Side-chain swaps in a minibinder against a YdhR family protein

The target is a bacterial YdhR family protein with the sequence: MRAILVLWNLSSGSNATFEQLRDYLRNESIARFSAMPGLRQKTWISNPETGLWGAMYLFETAEQARELASHICTGRVAQLTGLVPATIEQFDVEAVTEGQHAGTGLLTIGLAR

The starting minibinder has the sequence: GIVRITDVIMTQKDGIITITFKLADAAPDAKPIEIKAKLLKIESEAKLDMIPHLFRFDFETIDGRNISIIDTKDGKFYLEEN

The two are predicted to dock like this:
Amino acid sequence: MRAILVLWNLSSGSNATFEQLRDYLRNESIARFSAMPGLRQKTWISNPETGLWGAMYLFETAEQARELASHICTGRVAQLTGLVPATIEQFDVEAVTEGQHAGTGLLTIGLAR
Amino acid sequence: GIVRITDVIMTQKDGIITITFKLADAAPDAKPIEIKAKLLKIESEAKLDMIPHLFRFDFETIDGRNISIIDTKDGKFYLEEN
């Protein structure tokens, strides 16, 4: 299992807003990545105070993570912001757990339909 | 010319984009090729709707060459040098 962190820095000269990125997230991105083969989990993250937008991905294989890394550079966030990512980092996944308060797993957390 | 490439990664720091890739016919353990460049423009073939689109990223390399990275609708990438 392979993790990948992707971050854009909007402070690098983008006029895109976090609200535009949240609109893409809600209207398109959640559904698209929920249907992506080999993706075990995606967590969208941001820090508006530092201008960061991105996600952490958990993939079944390193090849799937590598495929994402190439296409994310020309994906919707790149189009909306006019930027390529500031960070693309890959990791071997050592372990995954869910806390006892996760309810029925990650599907009840983070899905906004 | 134009050549097919794989494993394309583009990242930006301080206004400079680092592009890494492999030639599509490279040996499995070949090291990626690295180019540093400035982004000149992004062109898309179509408006923002629903089907994978051709995207063209035009760059000027730090040594003054003009290159393009082309993302095609079928998920393949190409490098074009002018």
């Amino acid at each position: 299992m392979r993790a990948i962190l992707v971050l854009w820095n909007l402070s690098s000269g983008s006029n895109a807003t976090f609200e535009q990125l949240r609109d893409y997230l809600r209207n398109e991105s959640i559904a698209r990545f929920s249907a992506m083969p080999g993706l075990r989990q995606k967590t969208w993250i941001s820090n508006p105070e530092t201008g960061l937008w991105g996600a952490m991905y958990l993939f079944e294989t390193a090849e799937q993570a590598r495929e994402l890394a190439s296409h994310i550079c020309t994906g919707r966030v790149a189009q909306l912001t006019g930027l390529v990512p500031a960070t693309i980092e890959q990791f071997d996944v050592e372990a995954v757990t869910e806390g006892q308060h996760a309810g029925t797993g990650l599907l009840t957390i983070g899905l906004a339909r | 010319g134009i050549v097919r490439i794989t494993d394309v990664i583009m990242t930006q720091k301080d206004g400079i984009i680092t592009i890494t890739f492999k030639l599509a016919d490279a040996a499995p353990d070949a090291k990626p090729i690295e180019i540093k460049a400035k982004l000149l423009k992004i062109e898309s073939e179509a408006k923002l709707d629903m089907i994978p689109h051709l995207f063209r990223f035009d760059f000027e390399t730090i040594d003054g060459r003009n290159i393009s990275i082309i993302d095609t609708k079928d998920g393949k990438f190409y490098l074009e040098e002018n």

All structures and binding effects described here come from computation rather than measurement.

The first candidate carries T11→F/I42→S, at binder strand positions that rest against target I88 and G82, respectively. Introducing the pair sharply lowers predicted affinity, and no reliable binding pose emerges. The ring may crowd I88, or serine may give up useful nonpolar contact. The starting sequence remains the working design.

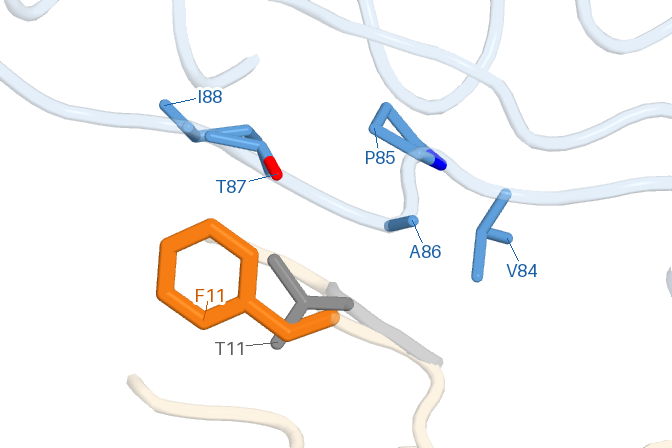
T11→F overlaid on the earlier pose near target I88, with the old side chain gray, the new one orange and target residues blue. Only one of the repeated predictions is pictured each time, with dashes for its possible hydrogen bonds; only those that persist from model to model count as bonds in the text.

In D7→S/F77→Y, binder D7 only grazes target R66 and S70, while F77 lies against target S70 and H71. Modelled binding falls far below the working design's. The complex is too uncertain to implicate either the lost charge or the added hydroxyl.

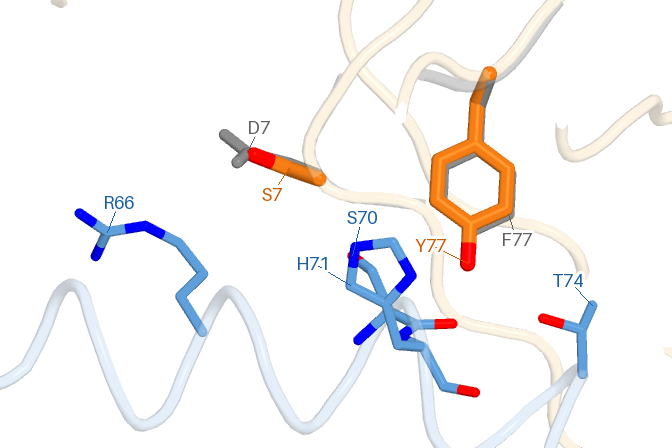
D7→S/F77→Y overlaid on the earlier pose near target R66, S70 and H71.

L39→K/I42→Q/D71→A changes two binder residues beside target G82, L39 only marginally in contact, and an aspartate hydrogen-bonded to target T74. This candidate is expected to bind far worse, and its placement is unresolved. Polar side chains may suit the G82 region poorly, but no swap is isolated.

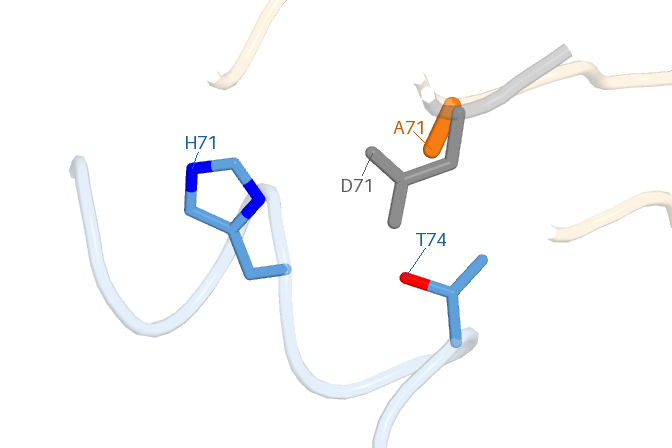
D71→A beside target H71 and T74.

I9→A/D71→G trims the binder isoleucine touching target A69 and removes the side chain bonded to target T74. The result is a much weaker predicted binder, with no dependable pose. Alanine offers less nonpolar surface, and glycine may loosen its strand.

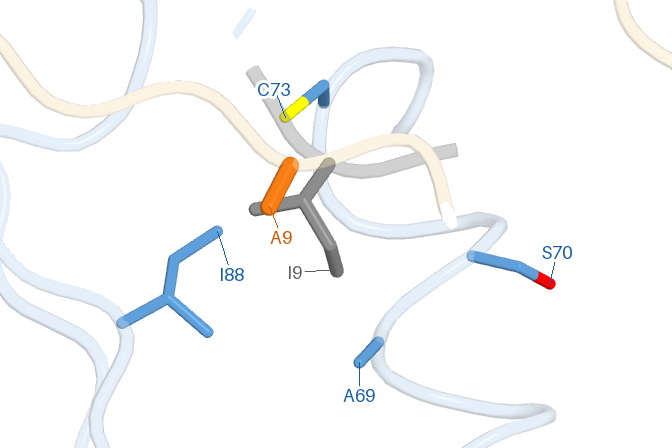
I9→A among target A69, S70, C73 and I88.

D7→N/I9→S/F57→L alters the binder's peripheral D7, its contact with target A69, and a ring lying against target T74 and V84. Adding these swaps should, by prediction, weaken binding. No clear pose explains why, although serine may be a poor partner for the alanine's methyl group.

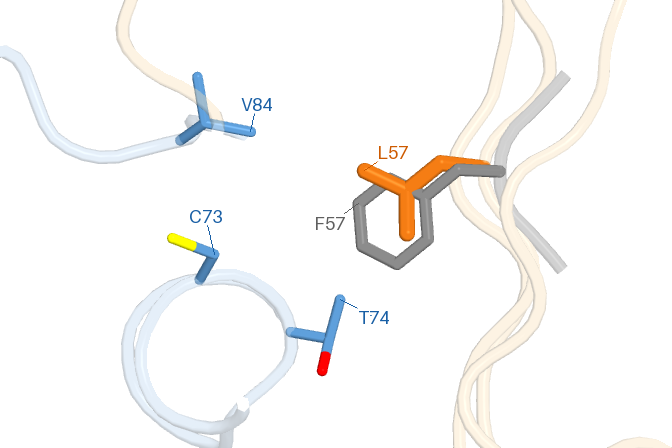
F57→L near target C73, T74 and V84.

I9→R changes only the binder strand residue against target A69. Introducing it greatly reduces computed affinity and leaves the pose unsettled. A long, charged side chain probably fits badly where isoleucine makes a compact nonpolar contact.

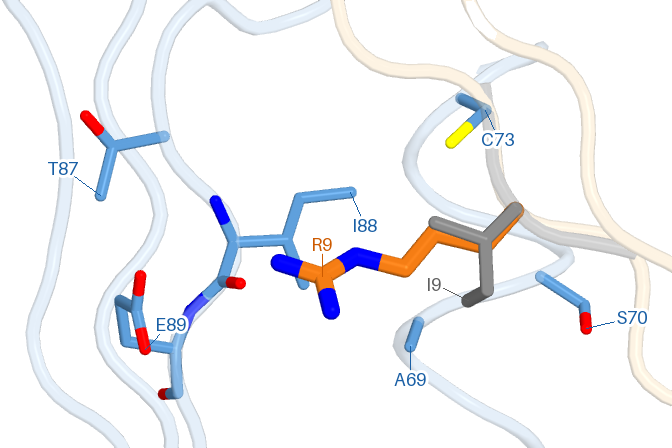
I9→R overlaid on the earlier pose near target A69, C73 and I88.

In I9→M/L48→K/D71→E, the original binder residues respectively touch target A69, brush target Q79 and hydrogen-bond to target T74. Modelled binding moves downward, with no trustworthy geometry. All three replacements are longer and more flexible, but their effects cannot be separated.

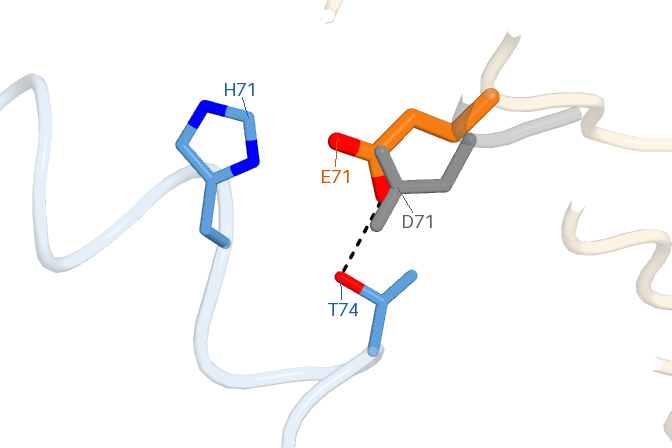
D71→E beside target H71 and T74.

F57→Y adds a hydroxyl to the binder ring that meets target T74 and V84. With it in place, the binder is expected to bind far worse and cannot be placed reliably. The site may lack either room or a hydrogen-bond partner for the hydroxyl.

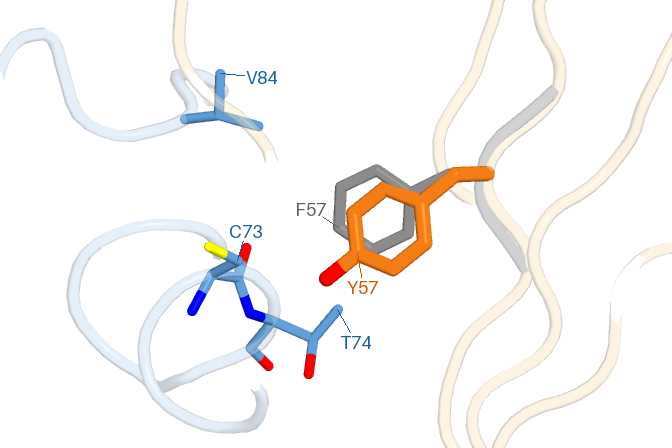
F57→Y overlaid on the earlier pose near target C73, T74 and V84.

I17→V/F57→L shrinks two binder strand residues touching target V84, the second also touching target T74. This is a stronger predicted binder and becomes the working design. V17 retains the V84 contact, while L57 retains only T74. Binder I42 gains target A78, and binder D71 gains a hydrogen bond to target H71. Smaller nonpolar groups may let the sheet settle closer, though neither swap can be credited alone.

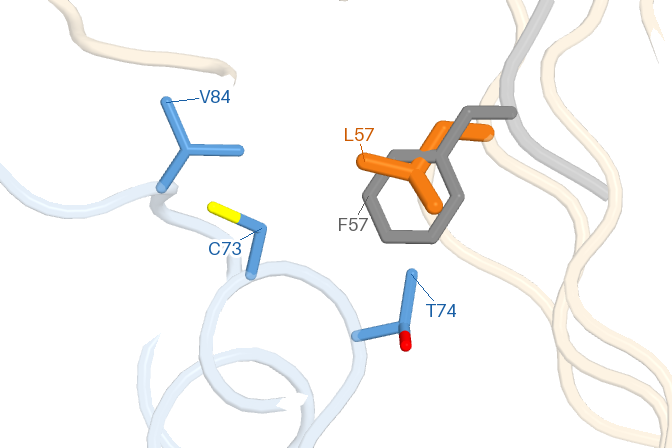
F57→L with target C73, T74 and V84.

I9→V/M10→R/E43→R alters the binder's contact with target A69, the methionine against target C73 and V84, and a glutamate with no consistent partner. Adding these swaps is predicted to make binding much weaker. The pose is uncertain, but placing a charge in methionine's nonpolar site is a plausible cause.

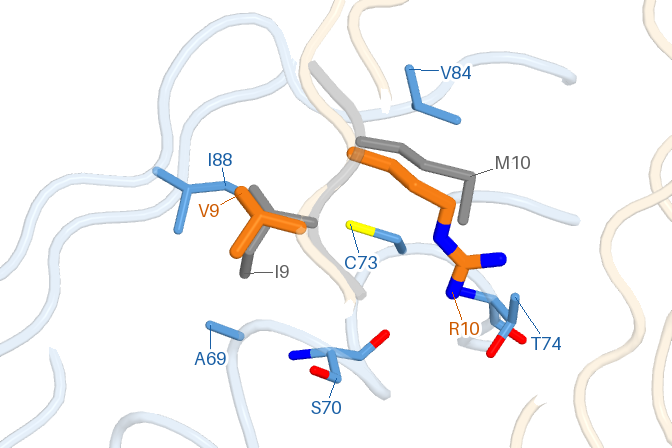
I9→V/M10→R overlaid on the earlier pose near target A69, C73 and V84.

In Q12→Y/D71→S, binder Q12 shares a backbone hydrogen bond with target P85, and D71 bonds to target H71 and T74. Introducing both swaps cuts predicted affinity steeply, leaving no credible pose. A backbone bond does not require glutamine, so any harm from tyrosine may be indirect.

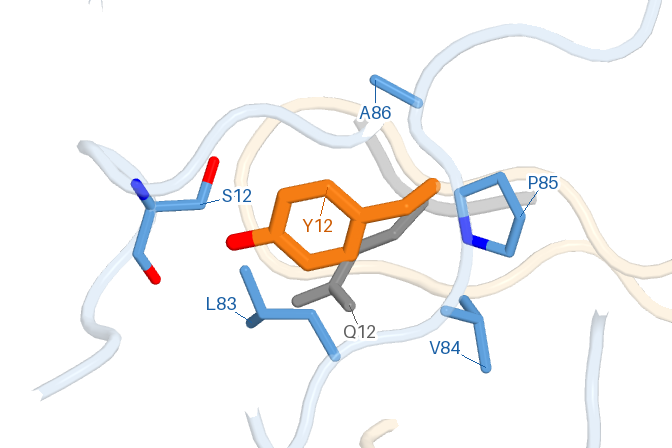
Q12→Y overlaid on the earlier pose near target V84, P85 and A86.

V8→I enlarges a binder loop residue whose backbone hydrogen-bonds to target S70. Modelled binding drops relative to the working design. The bond survives, but binder L57 loses target T74. The local contacts do not explain the decline, which may reflect a small repositioning.

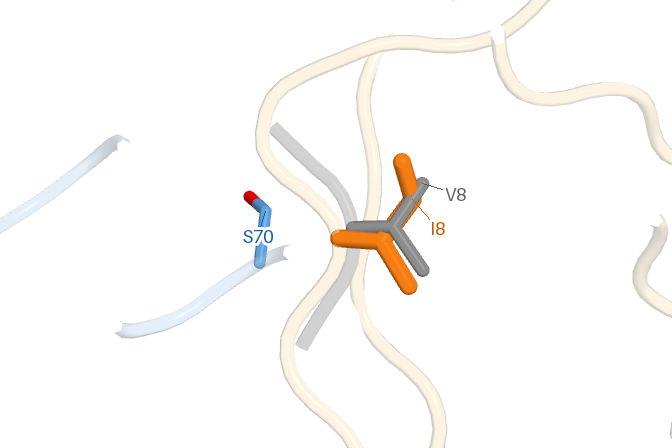
V8→I beside target S70.

Q12→F/I42→W puts aromatic rings at the binder position bonded to target P85 and the one against target A78 and G82. The candidate is expected to bind far worse, and its orientation is undetermined. Either ring could be too bulky for a close approach to the target backbone.

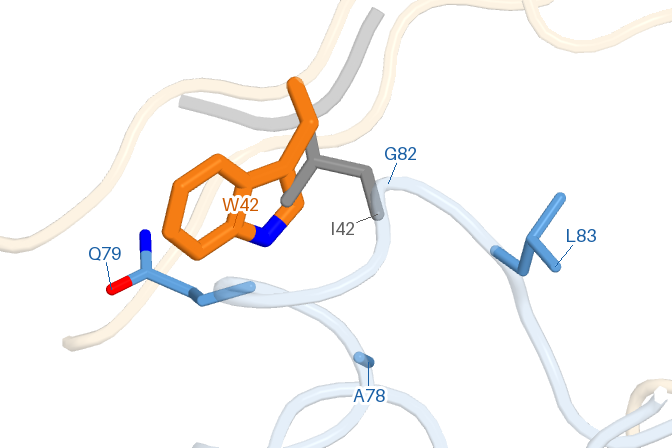
I42→W overlaid on the earlier pose near target A78, Q79, G82 and L83.

Q12→W changes only the binder's backbone partner for target P85. It yields a much weaker predicted binder without a settled pose. Every aromatic tried here accompanies a large loss, suggesting that bulk disturbs the backbone pairing, though only tryptophan is tested alone.

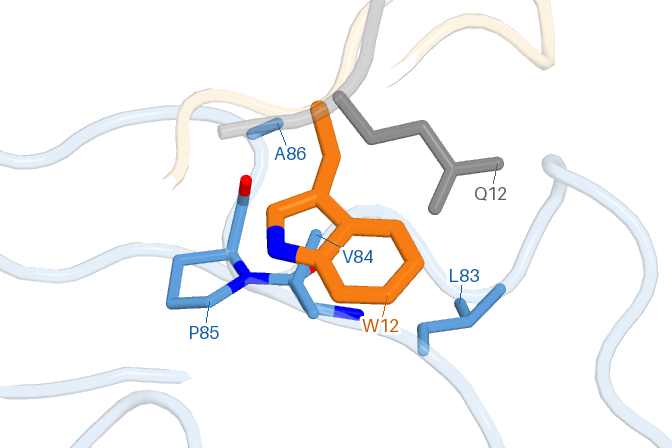
Q12→W overlaid on the earlier pose near target L83 through A86.

F77→Y, now on its own, modifies the binder ring against target S70 and H71. Adding it should weaken binding, according to the model. Tyrosine keeps both contacts and adds hydrogen bonds to target T74 and the S70 backbone. However, binder V8 loses its bond to S70, and binder I42 and L57 lose target A78 and T74, respectively. The new bonds seem to come at the expense of the wider fit.

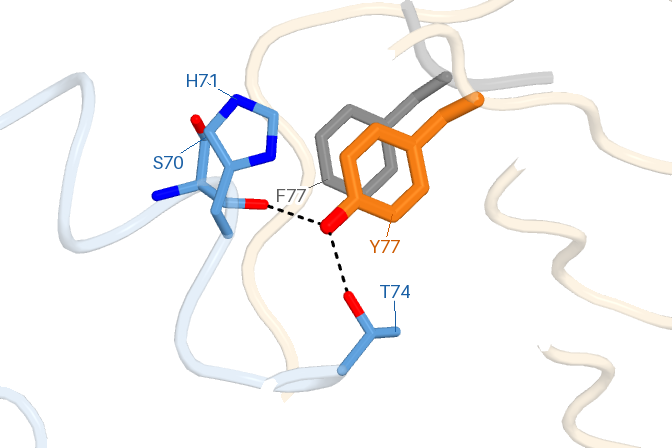
F77→Y among target S70, H71 and T74.

S44→A/F55→A/D71→A replaces a binder serine hydrogen-bonded to target Q79, a ring against target T74 and Q79, and the aspartate bonded to target H71 and T74. Introducing the alanines raises predicted affinity, and this becomes the working design. The pose shifts: A55 contacts T74, A71 skims it, and A44 grazes T74 and Q79. Binder L39 gains target L83, while binder L57 loses T74. Less bulk around T74 may permit better seating, although the individual contributions are unknown.

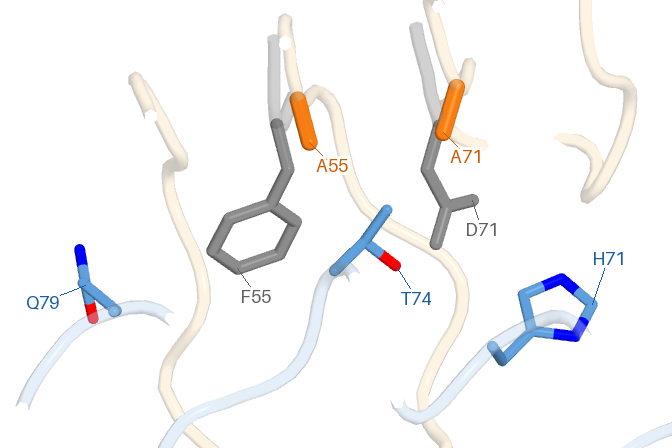
F55→A/D71→A near target H71, T74 and Q79.

A44→S returns serine to a binder position only lightly touching target T74 and Q79. Modelled binding moves upward, and the swap joins the working design. S44 hydrogen-bonds to the T74 backbone, rests against Q79 and bonds to it through its own backbone. Binder I42 gains target L83, and the backbones of binder A46 and D49 bond to target Q79 and R32, respectively. The hydroxyl probably anchors the adjoining loop, and the preceding gain likely arises despite the loss of serine.

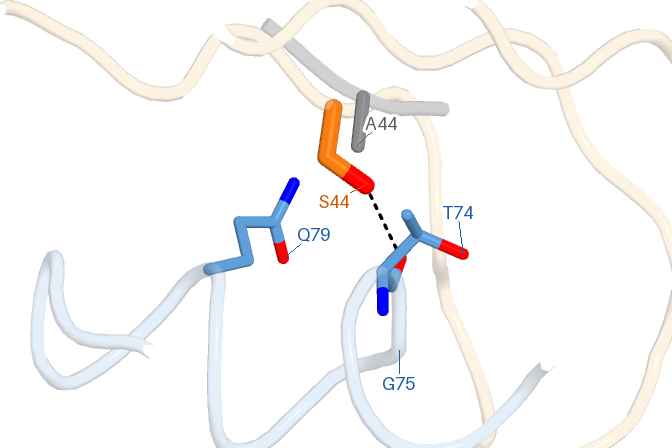
A44→S beside target T74, G75 and Q79.

In M10→Q/L48→D/M50→A, binder M10 meets target C73 and V84, L48 meets target E28 and R32, and M50 nestles among target F33, M36, L68 and H71. The candidate is expected to bind far worse, with no reliable pose. Lost hydrophobic contact is a likely reason, and aspartate may also repel E28.

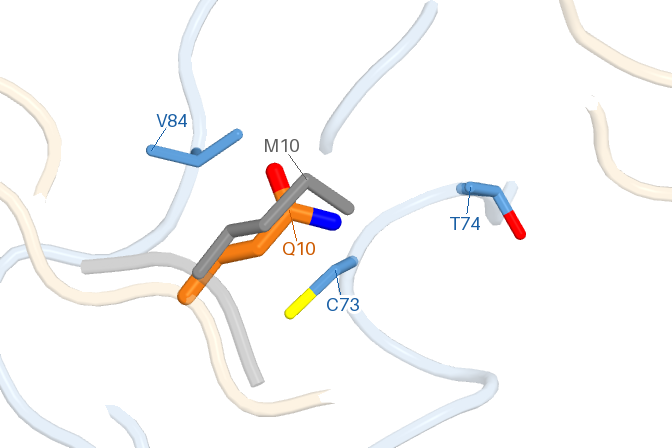
M10→Q overlaid on the earlier pose near target C73, T74 and V84.

V8→L/I51→Q changes two binder loop residues, one backbone-bonded to target S70 and the other against target R32. This is a far weaker predicted binder. L8 keeps its bond, but Q51 scarcely reaches R32, and hydrogen bonds from binder A46 to target Q79 and from binder D49 to target Y24 disappear. Isoleucine may brace this loop, though the larger residue at position 8 could also contribute.

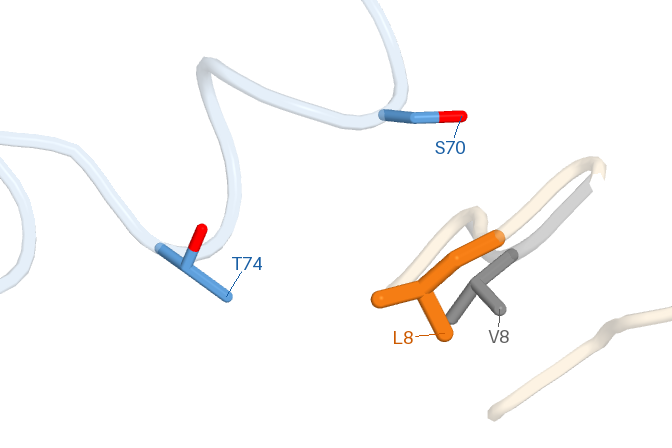
V8→L near target S70 and T74.

The best design overall carries I17→V/F55→A/F57→L/D71→A and is predicted to bind far better than the start, with a confidently modelled interface. Its sequence is: GIVRITDVIMTQKDGIVTITFKLADAAPDAKPIEIKAKLLKIESEAKLDMIPHLARLDFETIDGRNISIIATKDGKFYLEEN

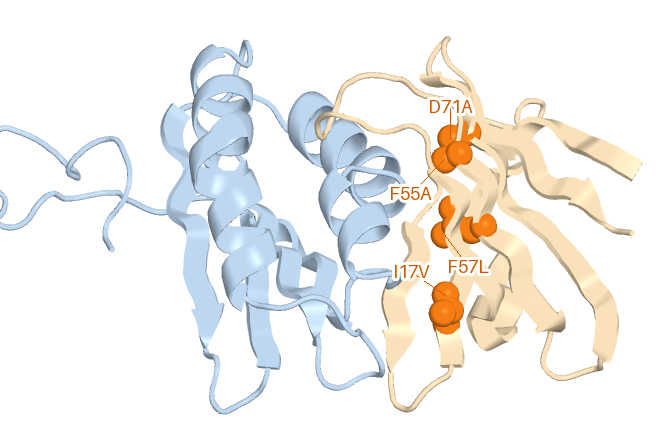
The final complex, with the target pale blue, the binder pale orange and side chains differing from the start as orange spheres.

The predictions favor a binder strand with nonpolar I9 and M10 against target A69, C73 and V84, threonine at 11 beside target I88, and Q12 backbone-paired with target P85. Aliphatic binder residues V17, L39 and I42 cover target A78 and G82 through V84. Around target T74 they favor small side chains, with alanine at binder 55 and 71, tested together, and a hydrogen-bonding serine at 44. Leucine at binder 57 is favored alongside V17, although it ends without a steady target contact.

In the favored pose, the binder loop sets L48 and I51 against target R32, bonds D49 to target Y24, R32 and R76, and places M50 among target F33, M36 and L68. The predictions disfavor arginine at binder 9, tryptophan at 12, tyrosine at 57 or 77, and enlargement of V8. Less certainly, because the swaps come in groups, they also disfavor polar replacements at binder 10, 42, 48 and 51, large rings at 11 and 42, and shortening of M50.